Recognition of a helix-turn-helix regulator by a minibinder

A surface that mixes flexible, charged side chains with small nonpolar groups poses a problem of compensation: a partner must make up for the water it displaces. Such a site lay across the loops and helices of this target, a helix-turn-helix transcriptional regulator from Ornithinimicrobiaceae.

Target sequence: MGDLSETNHVPYARPRMDTGHLRELRLRKGMSQHALSFKVGVQGAAAISAWERGVATPRPSTLLRVAEVLGVDPIELLAVDGREGGTLRELRVVRGMTLRELADIASTSSSTLRRWESGDFVRVPGADVVRALARALDVDPAQVEAALMRARSATGERP

Starting binder, 87 residues: SKIIISATADDGSVLLEIEKGNKTMFLQIDKDDDPNYYPVTVAVVNDDETRTLDVDVTLETIKKIVEIFIEVDDDDPFKSIEDYLNQ

Structure prediction before any mutation:
């Protein structure tokens, strides 16, 4: 009896915005939501409002533009759990990459990469895959391995 | 109660805003993923509280999420959607 598709979904590894910090940084720069939308090249203030309310998240490339306009490191815009070293998802998003883009570089599927990011896997990817991910993310392979191990451990702790 | 639906396409995503009475659901659907599954953020705003979950689901499941929010007369549509997704 396999574990095939016993649910209607696979957890999606999209990081959450630190919505309060995003709003604070925008206001510190004296920008309206419309002004920020114009500078980052999105369709009107509604997108910014949705991000600040936590009902939507920018795509990774747009996150980079927001960070650039606000003068901060992209990681500051994400809600992080206080763990050191960053998750694999965070490392990907701050490089402006979609799941598909990084999966293509690592010669794997988006579904497999999603599972690696969420910790929903049994086998750690091989050294060649780890090195490909590290190269694409511009980090040491050890950082990728640590992110994978932390994600798997966190998944095992869920009740 | 009236149903109001609006859609915004932006940066490779579609954001659906569905209003029913005093409750609003947002669905952010990305287009760049696996053709069989779509990354979706479901957010339900009820008064002051926003509750969200992220799922990677089929188009059929997206339709069901919308149906639950719109057609089920429910005090807690987020919970109903969450229960459906966890079955």
């Amino acid at each position: 009896m396999g574990d095939l598709s016993e649910t209607n979904h696979v957890p999606y590894a999209r990081p959450r915005m630190d919505t309060g910090h995003l709003r604070e940084l925008r206001l510190r720069k004296g920008m309206s939501q419309h002004a920020l939308s114009f500078k980052v090249g999105v369709q009107g203030a509604a997108a910014i409002s949705a991000w600040e309310r936590g009902v939507a998240t920018p795509r990774p490339s747009t996150l980079l533009r927001v960070a650039e306009v606000l003068g901060v490191d992209p990681i500051e815009l994400l809600a992080v759990d206080g763990r050191e070293g960053g998750t694999l998802r965070e490392l990907r998003v701050v490089r402006g990459m979609t799941l598909r883009e990084l999966a293509d570089i690592a010669s794997t599927s988006s579904s497999t990469l999603r599972r690696w990011e969420s910790g929903d896997f049994v086998r750690v990817p091989g050294a060649d895959v780890v090195r490909a991910l590290a190269r694409a993310l511009d980090v040491d392979p050890a950082q990728v391995e640590a992110a994978l191990m932390r994600a798997r451990s966190a998944t095992g702790e869920r009740p | 109660s009236k149903i109001i639906i609006s859609a915004t396409a932006d940066d490779g995503s579609v954001l659906l805003e569905i209003e029913k009475g005093n409750k609003t659901m947002f669905l952010q659907i990305d287009k760049d993923d696996d053709p069989n599954y779509y990354p979706v953020t479901v957010a339900v705003v009820n008064d002051d509280e926003t509750r969200t979950l992220d799922v990677d689901v089929t188009l059929e499941t997206i339709k069901k999420i919308v149906e639950i929010f719109i057609e089920v007369d429910d005090d807690d549509p987020f919970k109903s959607i969450e229960d459906y997704l966890n079955q």

The binder laid its strands and loops against target residues including Tyr12, Arg14, Val55, Ala56 and Arg59. All structures and binding outcomes here were computed by a model, not measured. Each design was made from, and compared with, the best so far, called the incumbent.

1. Q28K replaced a strand 3 glutamine that lay against target Ala56 and hydrogen-bonded to Arg14 and the Thr57 backbone. Once it was introduced, predicted binding weakened. The model could not place this binder reliably, but repulsion between lysine and target Arg14 was a plausible cause.

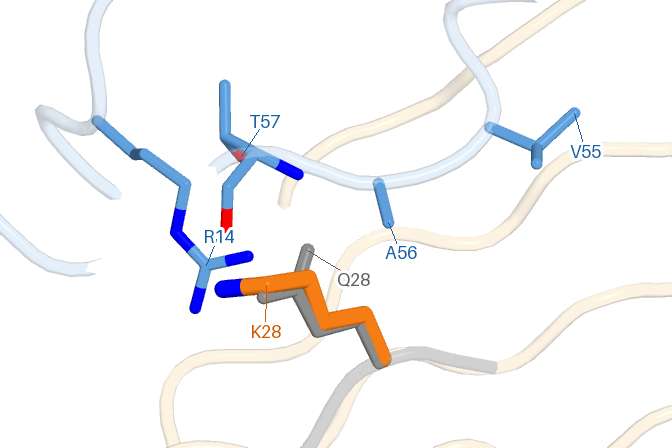
Q28K overlaid on the earlier pose near target Arg14 and Thr57, with the old side chain gray, the new orange and target residues blue. Each close-up shows one of several predicted models, with close polar atoms joined by dashes; the text follows the consensus of the predictions, so the two can differ.

2. V55I enlarged a valine on binder strand 5 that grazed target Val10 and Tyr12. The prediction was essentially unchanged binding, and the incumbent stayed. Isoleucine touched the same residues just as lightly, so its extra carbon probably buried little surface.

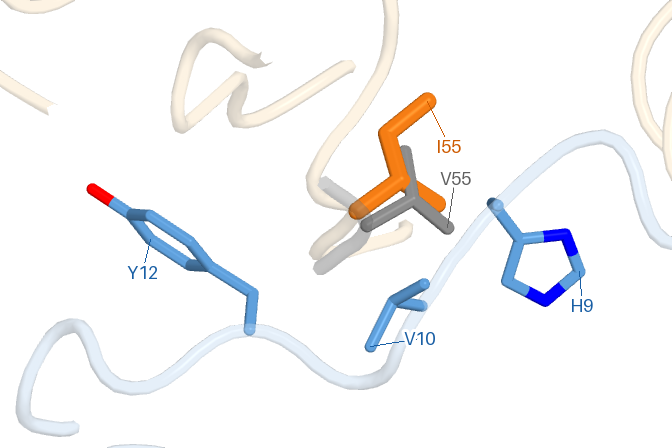
V55I beside target His9, Val10 and Tyr12.

3. P39D replaced a strand 4 proline that rested on target Tyr12. Per the model, it probably enhanced recognition, and this design became the incumbent. In a shifted pose, Asp39 formed a salt bridge with target Arg114 and a backbone hydrogen bond to Arg14, while binder Asp34 gained a bond to target His9. Aspartate offered both a charge and the backbone NH that proline lacks, and either may have helped.

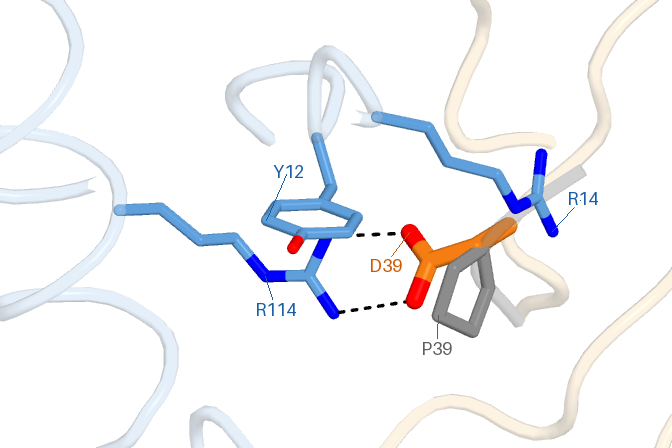
P39D among target Tyr12, Arg14 and Arg114.

4. D11E lengthened a loop aspartate that leaned on target Arg59. With this mutation, modelled binding tightened, and it was carried forward. Glu11 hydrogen-bonded to target Ser61 and Thr62 and paired with Arg65, while binder Asp10 gained bonds to target Thr62 and the Arg59 backbone. The added methylene apparently brought the carboxylate within reach of the helix.

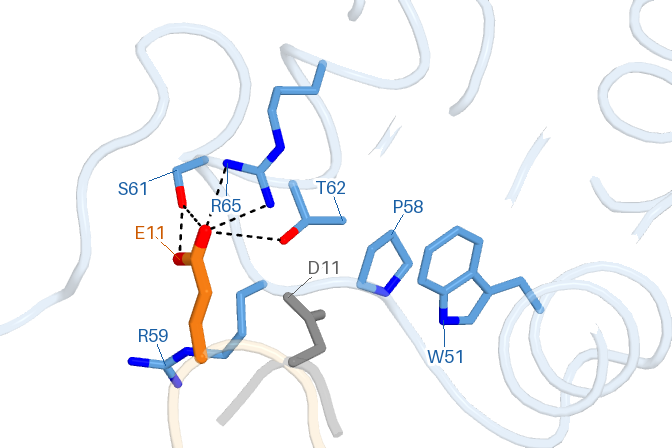
D11E near target Arg59, Ser61, Thr62 and Arg65.

5. Q28W/D34Y put aromatic rings in place of Gln28, which bonded to target Arg14 and Thr57, and loop Asp34, which bonded to target His9. The computed verdict was greatly reduced binding. Trp28 kept its backbone bond to Arg14 but lost the bond to Thr57, and Tyr34 left His9, only brushing target Ser111. Lost polar pairing may have been responsible, though neither mutation was isolated.

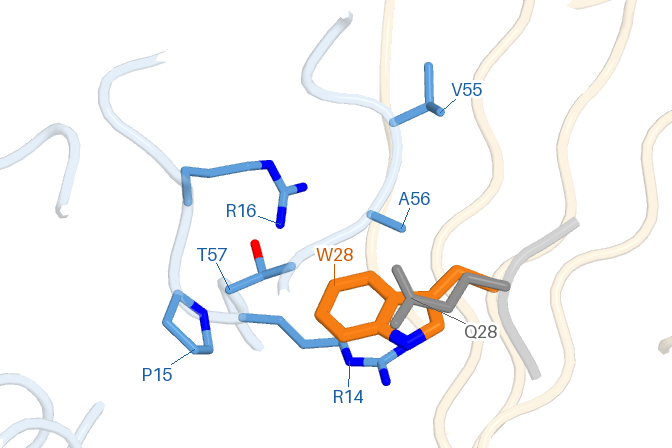
Q28W against target Arg14, Ala56 and Thr57.

6. E11M/Q28E removed the carboxylate that engaged target Ser61, Thr62 and Arg65, and charged the amide bonded to the target's Thr57 backbone. According to the model, the pair probably impaired recognition severely, and no dependable pose emerged. Methionine cannot form a salt bridge, nor can a carboxylate donate a hydrogen bond, so either change could have contributed.

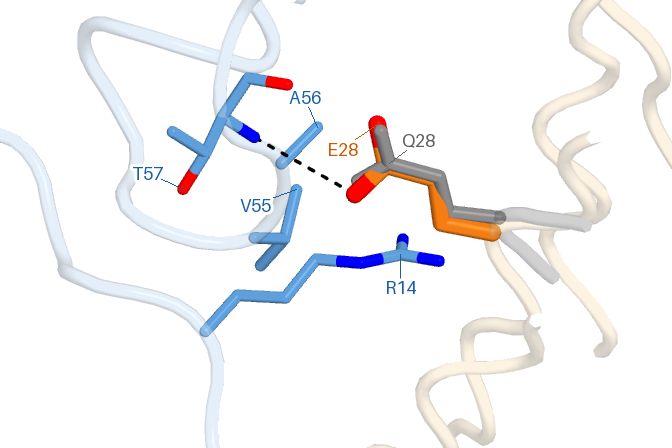
Q28E with target Arg14, Ala56 and Thr57.

7. D34E extended the loop aspartate that touched and hydrogen-bonded to target His9. Once it was made, predicted binding was neither tighter nor weaker, and Asp34 stayed. Glutamate reproduced those contacts, suggesting that the loop accommodated either length.

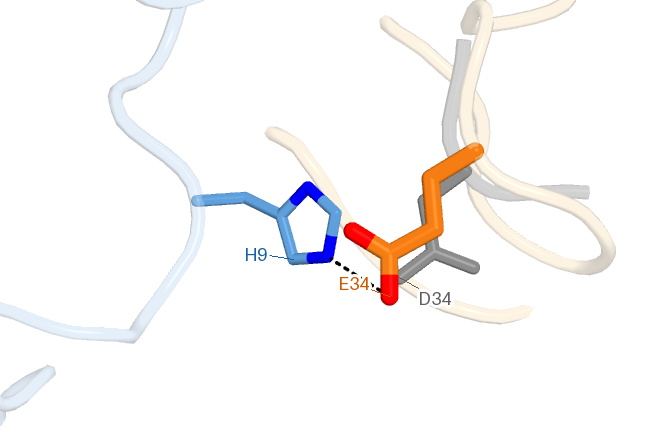
D34E beside target His9.

8. I29T/Y37D altered a strand 3 isoleucine that skimmed target Arg14 and a loop tyrosine that lay against target Glu6 and His9. The prediction was much weaker binding. Neither new residue held a lasting contact, the pose moved, and binder Asp10 lost target Arg59. Removing the ring, placing an acid near Glu6 or unsettling the strand could each have been costly.

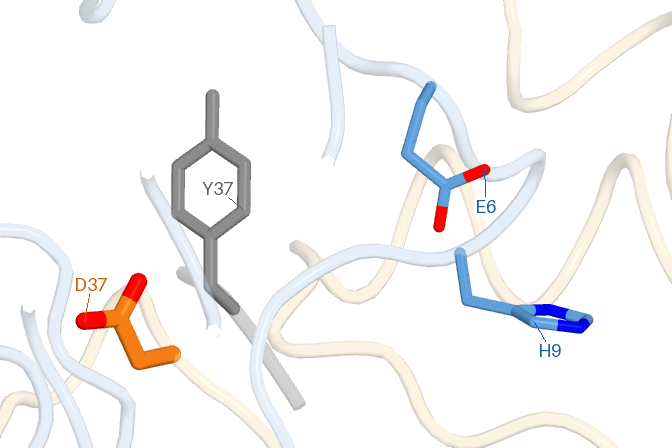
Y37D near target Glu6 and His9.

9. F26Y added a hydroxyl to the strand 3 ring resting on target Arg53 and Val55. Per the model, it probably left recognition intact, and it was not adopted. Tyr26 kept the valine contact and hydrogen-bonded to Arg53, perhaps an even trade for the earlier packing.

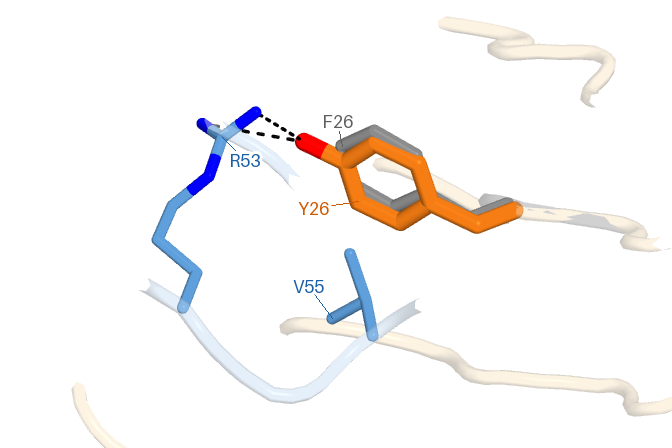
F26Y against target Arg53 and Val55.

10. D33E lengthened a loop aspartate that paired with target Arg100 and hydrogen-bonded to Ser110. With it in place, expected affinity hardly moved, and the incumbent stood. Glu33 gave up Arg100 but engaged both the side chain and backbone of Ser110, changes that seemingly cancelled.

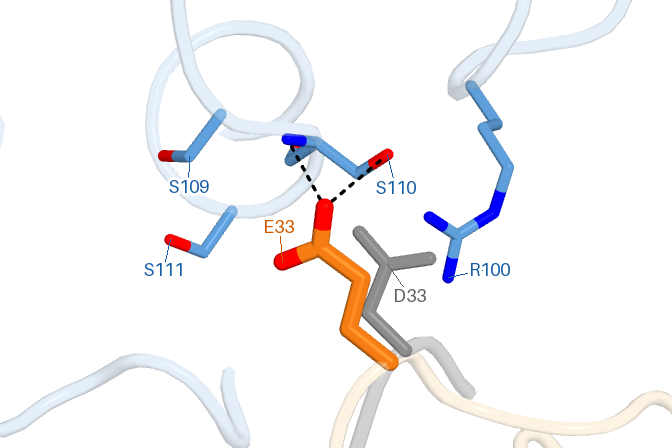
D33E near target Arg100 and Ser110.

11. E11D/D30S shortened the glutamate reaching target Ser61, Thr62 and Arg65, and removed a strand 3 acid bridging target Arg14 and Arg59. The computed result was reduced binding. In a shifted pose, Asp11 took over binder Asp10's bonds to target Arg59 and Thr62 but missed Arg65, and Ser30 found no regular partner. Design 4 had already favored glutamate at 11, and losing the Asp30 salt bridges may have added to the cost.

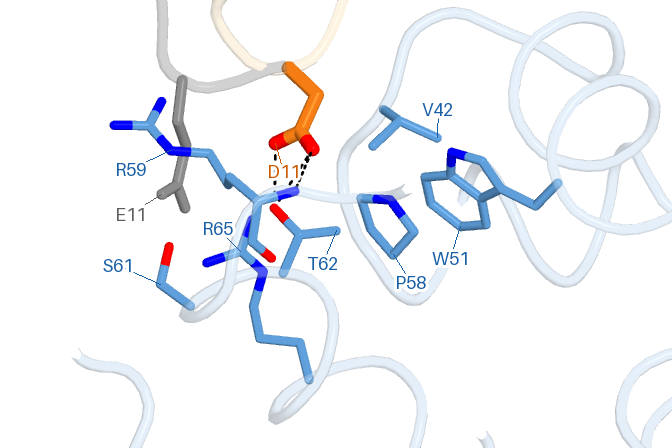
E11D among target Val42, Arg59, Thr62 and Arg65.

12. F26L removed the aromatic ring lying on target Arg53 and Val55. By the model's account, this probably impaired recognition. Leu26 retained only the valine contact. Since tyrosine had been tolerated, the position seemed to favor a ring broad enough to engage Arg53 as well.

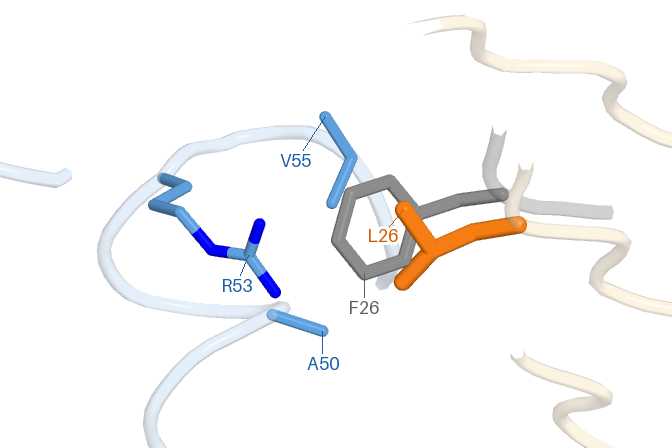
F26L beside target Ala50, Arg53 and Val55.

13. S13N enlarged a strand 2 serine that sat against target Arg59. Once it was introduced, the design became a weaker predicted binder. Asn13 kept that contact and added a hydrogen bond to the arginine, so the contacts did not explain the loss.

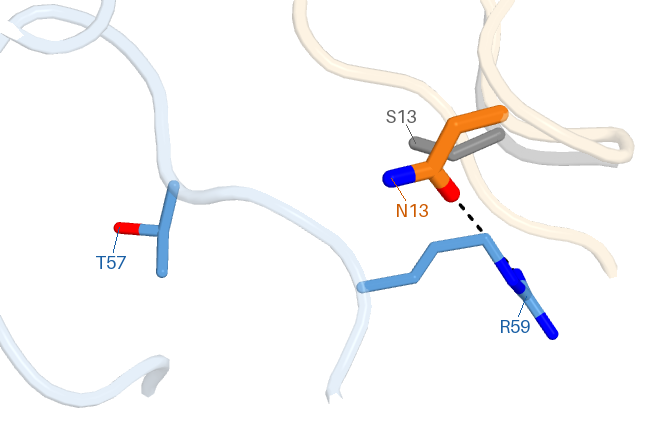
S13N near target Thr57 and Arg59.

14. E11D/D56A shortened the acid paired with target Arg65 and truncated a strand 5 aspartate bonded to target His9. The prediction was a large loss of binding. The pose shifted, Asp11 again replaced binder Asp10 at target Arg59 and Thr62, and Ala56 merely brushed target Val10 and Arg114. The steeper fall than in design 11 hinted that Asp56 mattered, at least alongside Asp11.

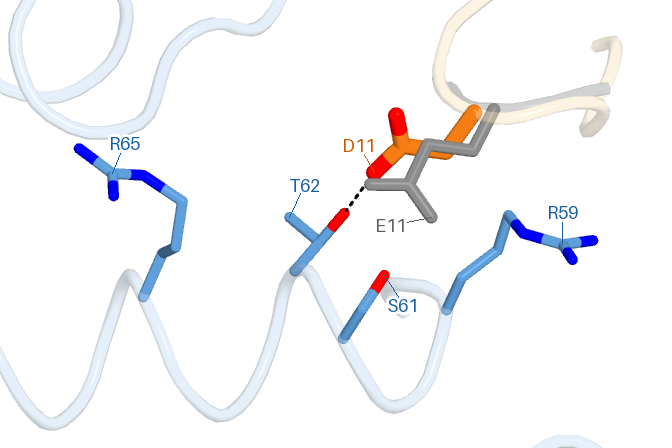
E11D with target Arg59, Ser61, Thr62 and Arg65.

15. E17I/D33E replaced a strand 2 glutamate lacking any persistent target contact and lengthened the aspartate at target Arg100 and Ser110. Per the model, the pair probably enhanced recognition, and both mutations were kept. Ile17 lightly touched target Ala46, and Glu33 bonded to the Ser110 backbone. Binder Thr8 gained contacts with target Gln43 and Ala47, as did binder Phe26 with target Ala50. Because D33E alone had been neutral, E17I was the likelier cause, alone or in concert, perhaps by letting the sheet settle against that helix.

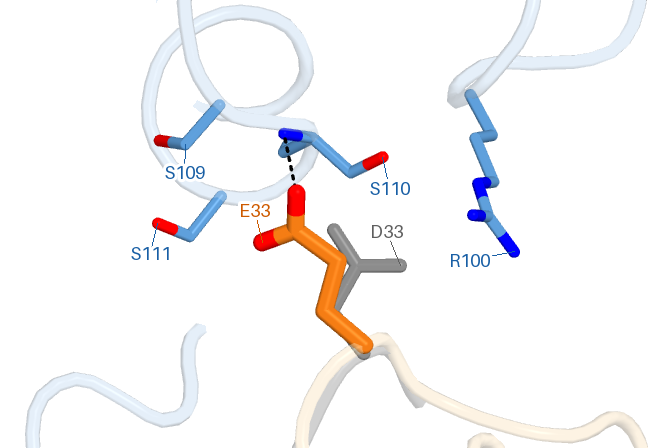
D33E beside target Arg100, Ser109 and Ser110.

16. D56F put a large ring in place of the strand 5 aspartate, which now simply rested on target His9. After this change, modelled binding weakened. Phe56 touched target Thr7 and His9, but binder Asp32 lost its bond to His9 and binder Glu33 its bond to the target's Ser110 backbone. The bulk may have displaced the binder's acidic loop.

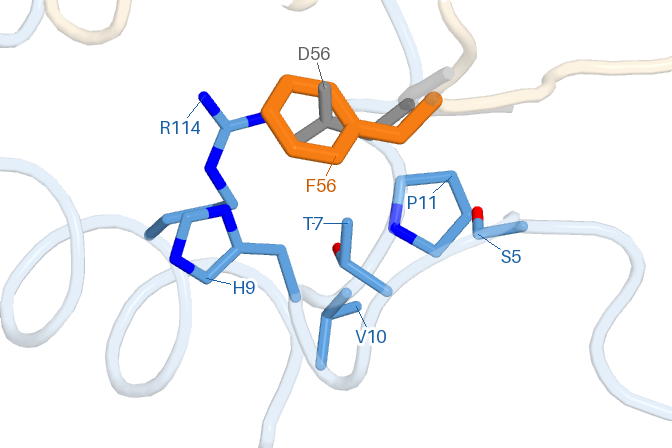
D56F near target Thr7, His9 and Arg114.

17. D47G removed a loop side chain that had no stable partner on the target. The prediction was no appreciable effect on binding, and the incumbent remained. Glycine likewise found no partner, as expected of a position away from the interface.

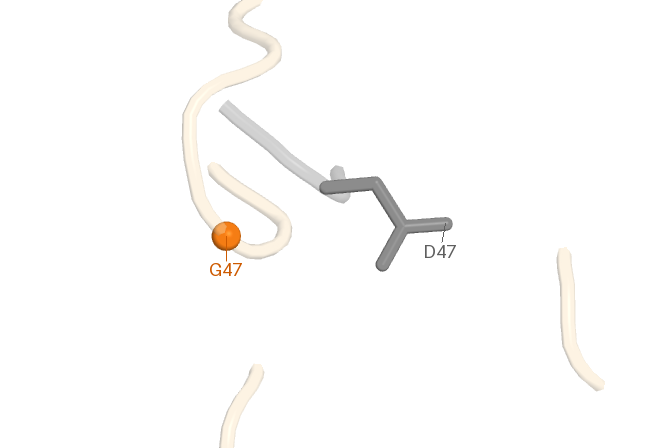
D47G, with no target residue close enough to draw.

The best design was design 15, which carried D11E/E17I/D33E/P39D and was predicted to bind far better than the starting binder, with a confidently modelled interface.

Final sequence: SKIIISATADEGSVLLIIEKGNKTMFLQIDKDEDPNYYDVTVAVVNDDETRTLDVDVTLETIKKIVEIFIEVDDDDPFKSIEDYLNQ

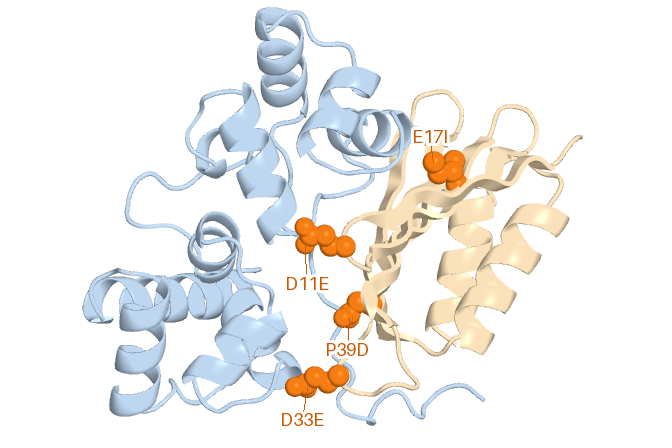
The final complex, with the target pale blue, the binder pale orange and the mutated side chains as orange spheres.

The predictions favored well-placed carboxylates facing the target's arginines: glutamate at binder position 11 for Arg65 and aspartate at 39 for Arg114, with Asp30 retained between target Arg14 and Arg59. Elsewhere on the binder they favored glutamine at 28, an aromatic ring at 26, serine at 13, aspartate at 56 and, alongside Glu33, isoleucine at 17. Either acid served at 33 and 34. They disfavored a positive charge at 28, a shorter acid at 11, leucine at 26, asparagine at 13 and a bulky ring at 56, and paired mutations suggested caution about stripping away contacts with target His9. An added hydrogen bond did not by itself ensure tighter predicted binding; in each design that improved, unchanged binder residues also gained contacts with the target.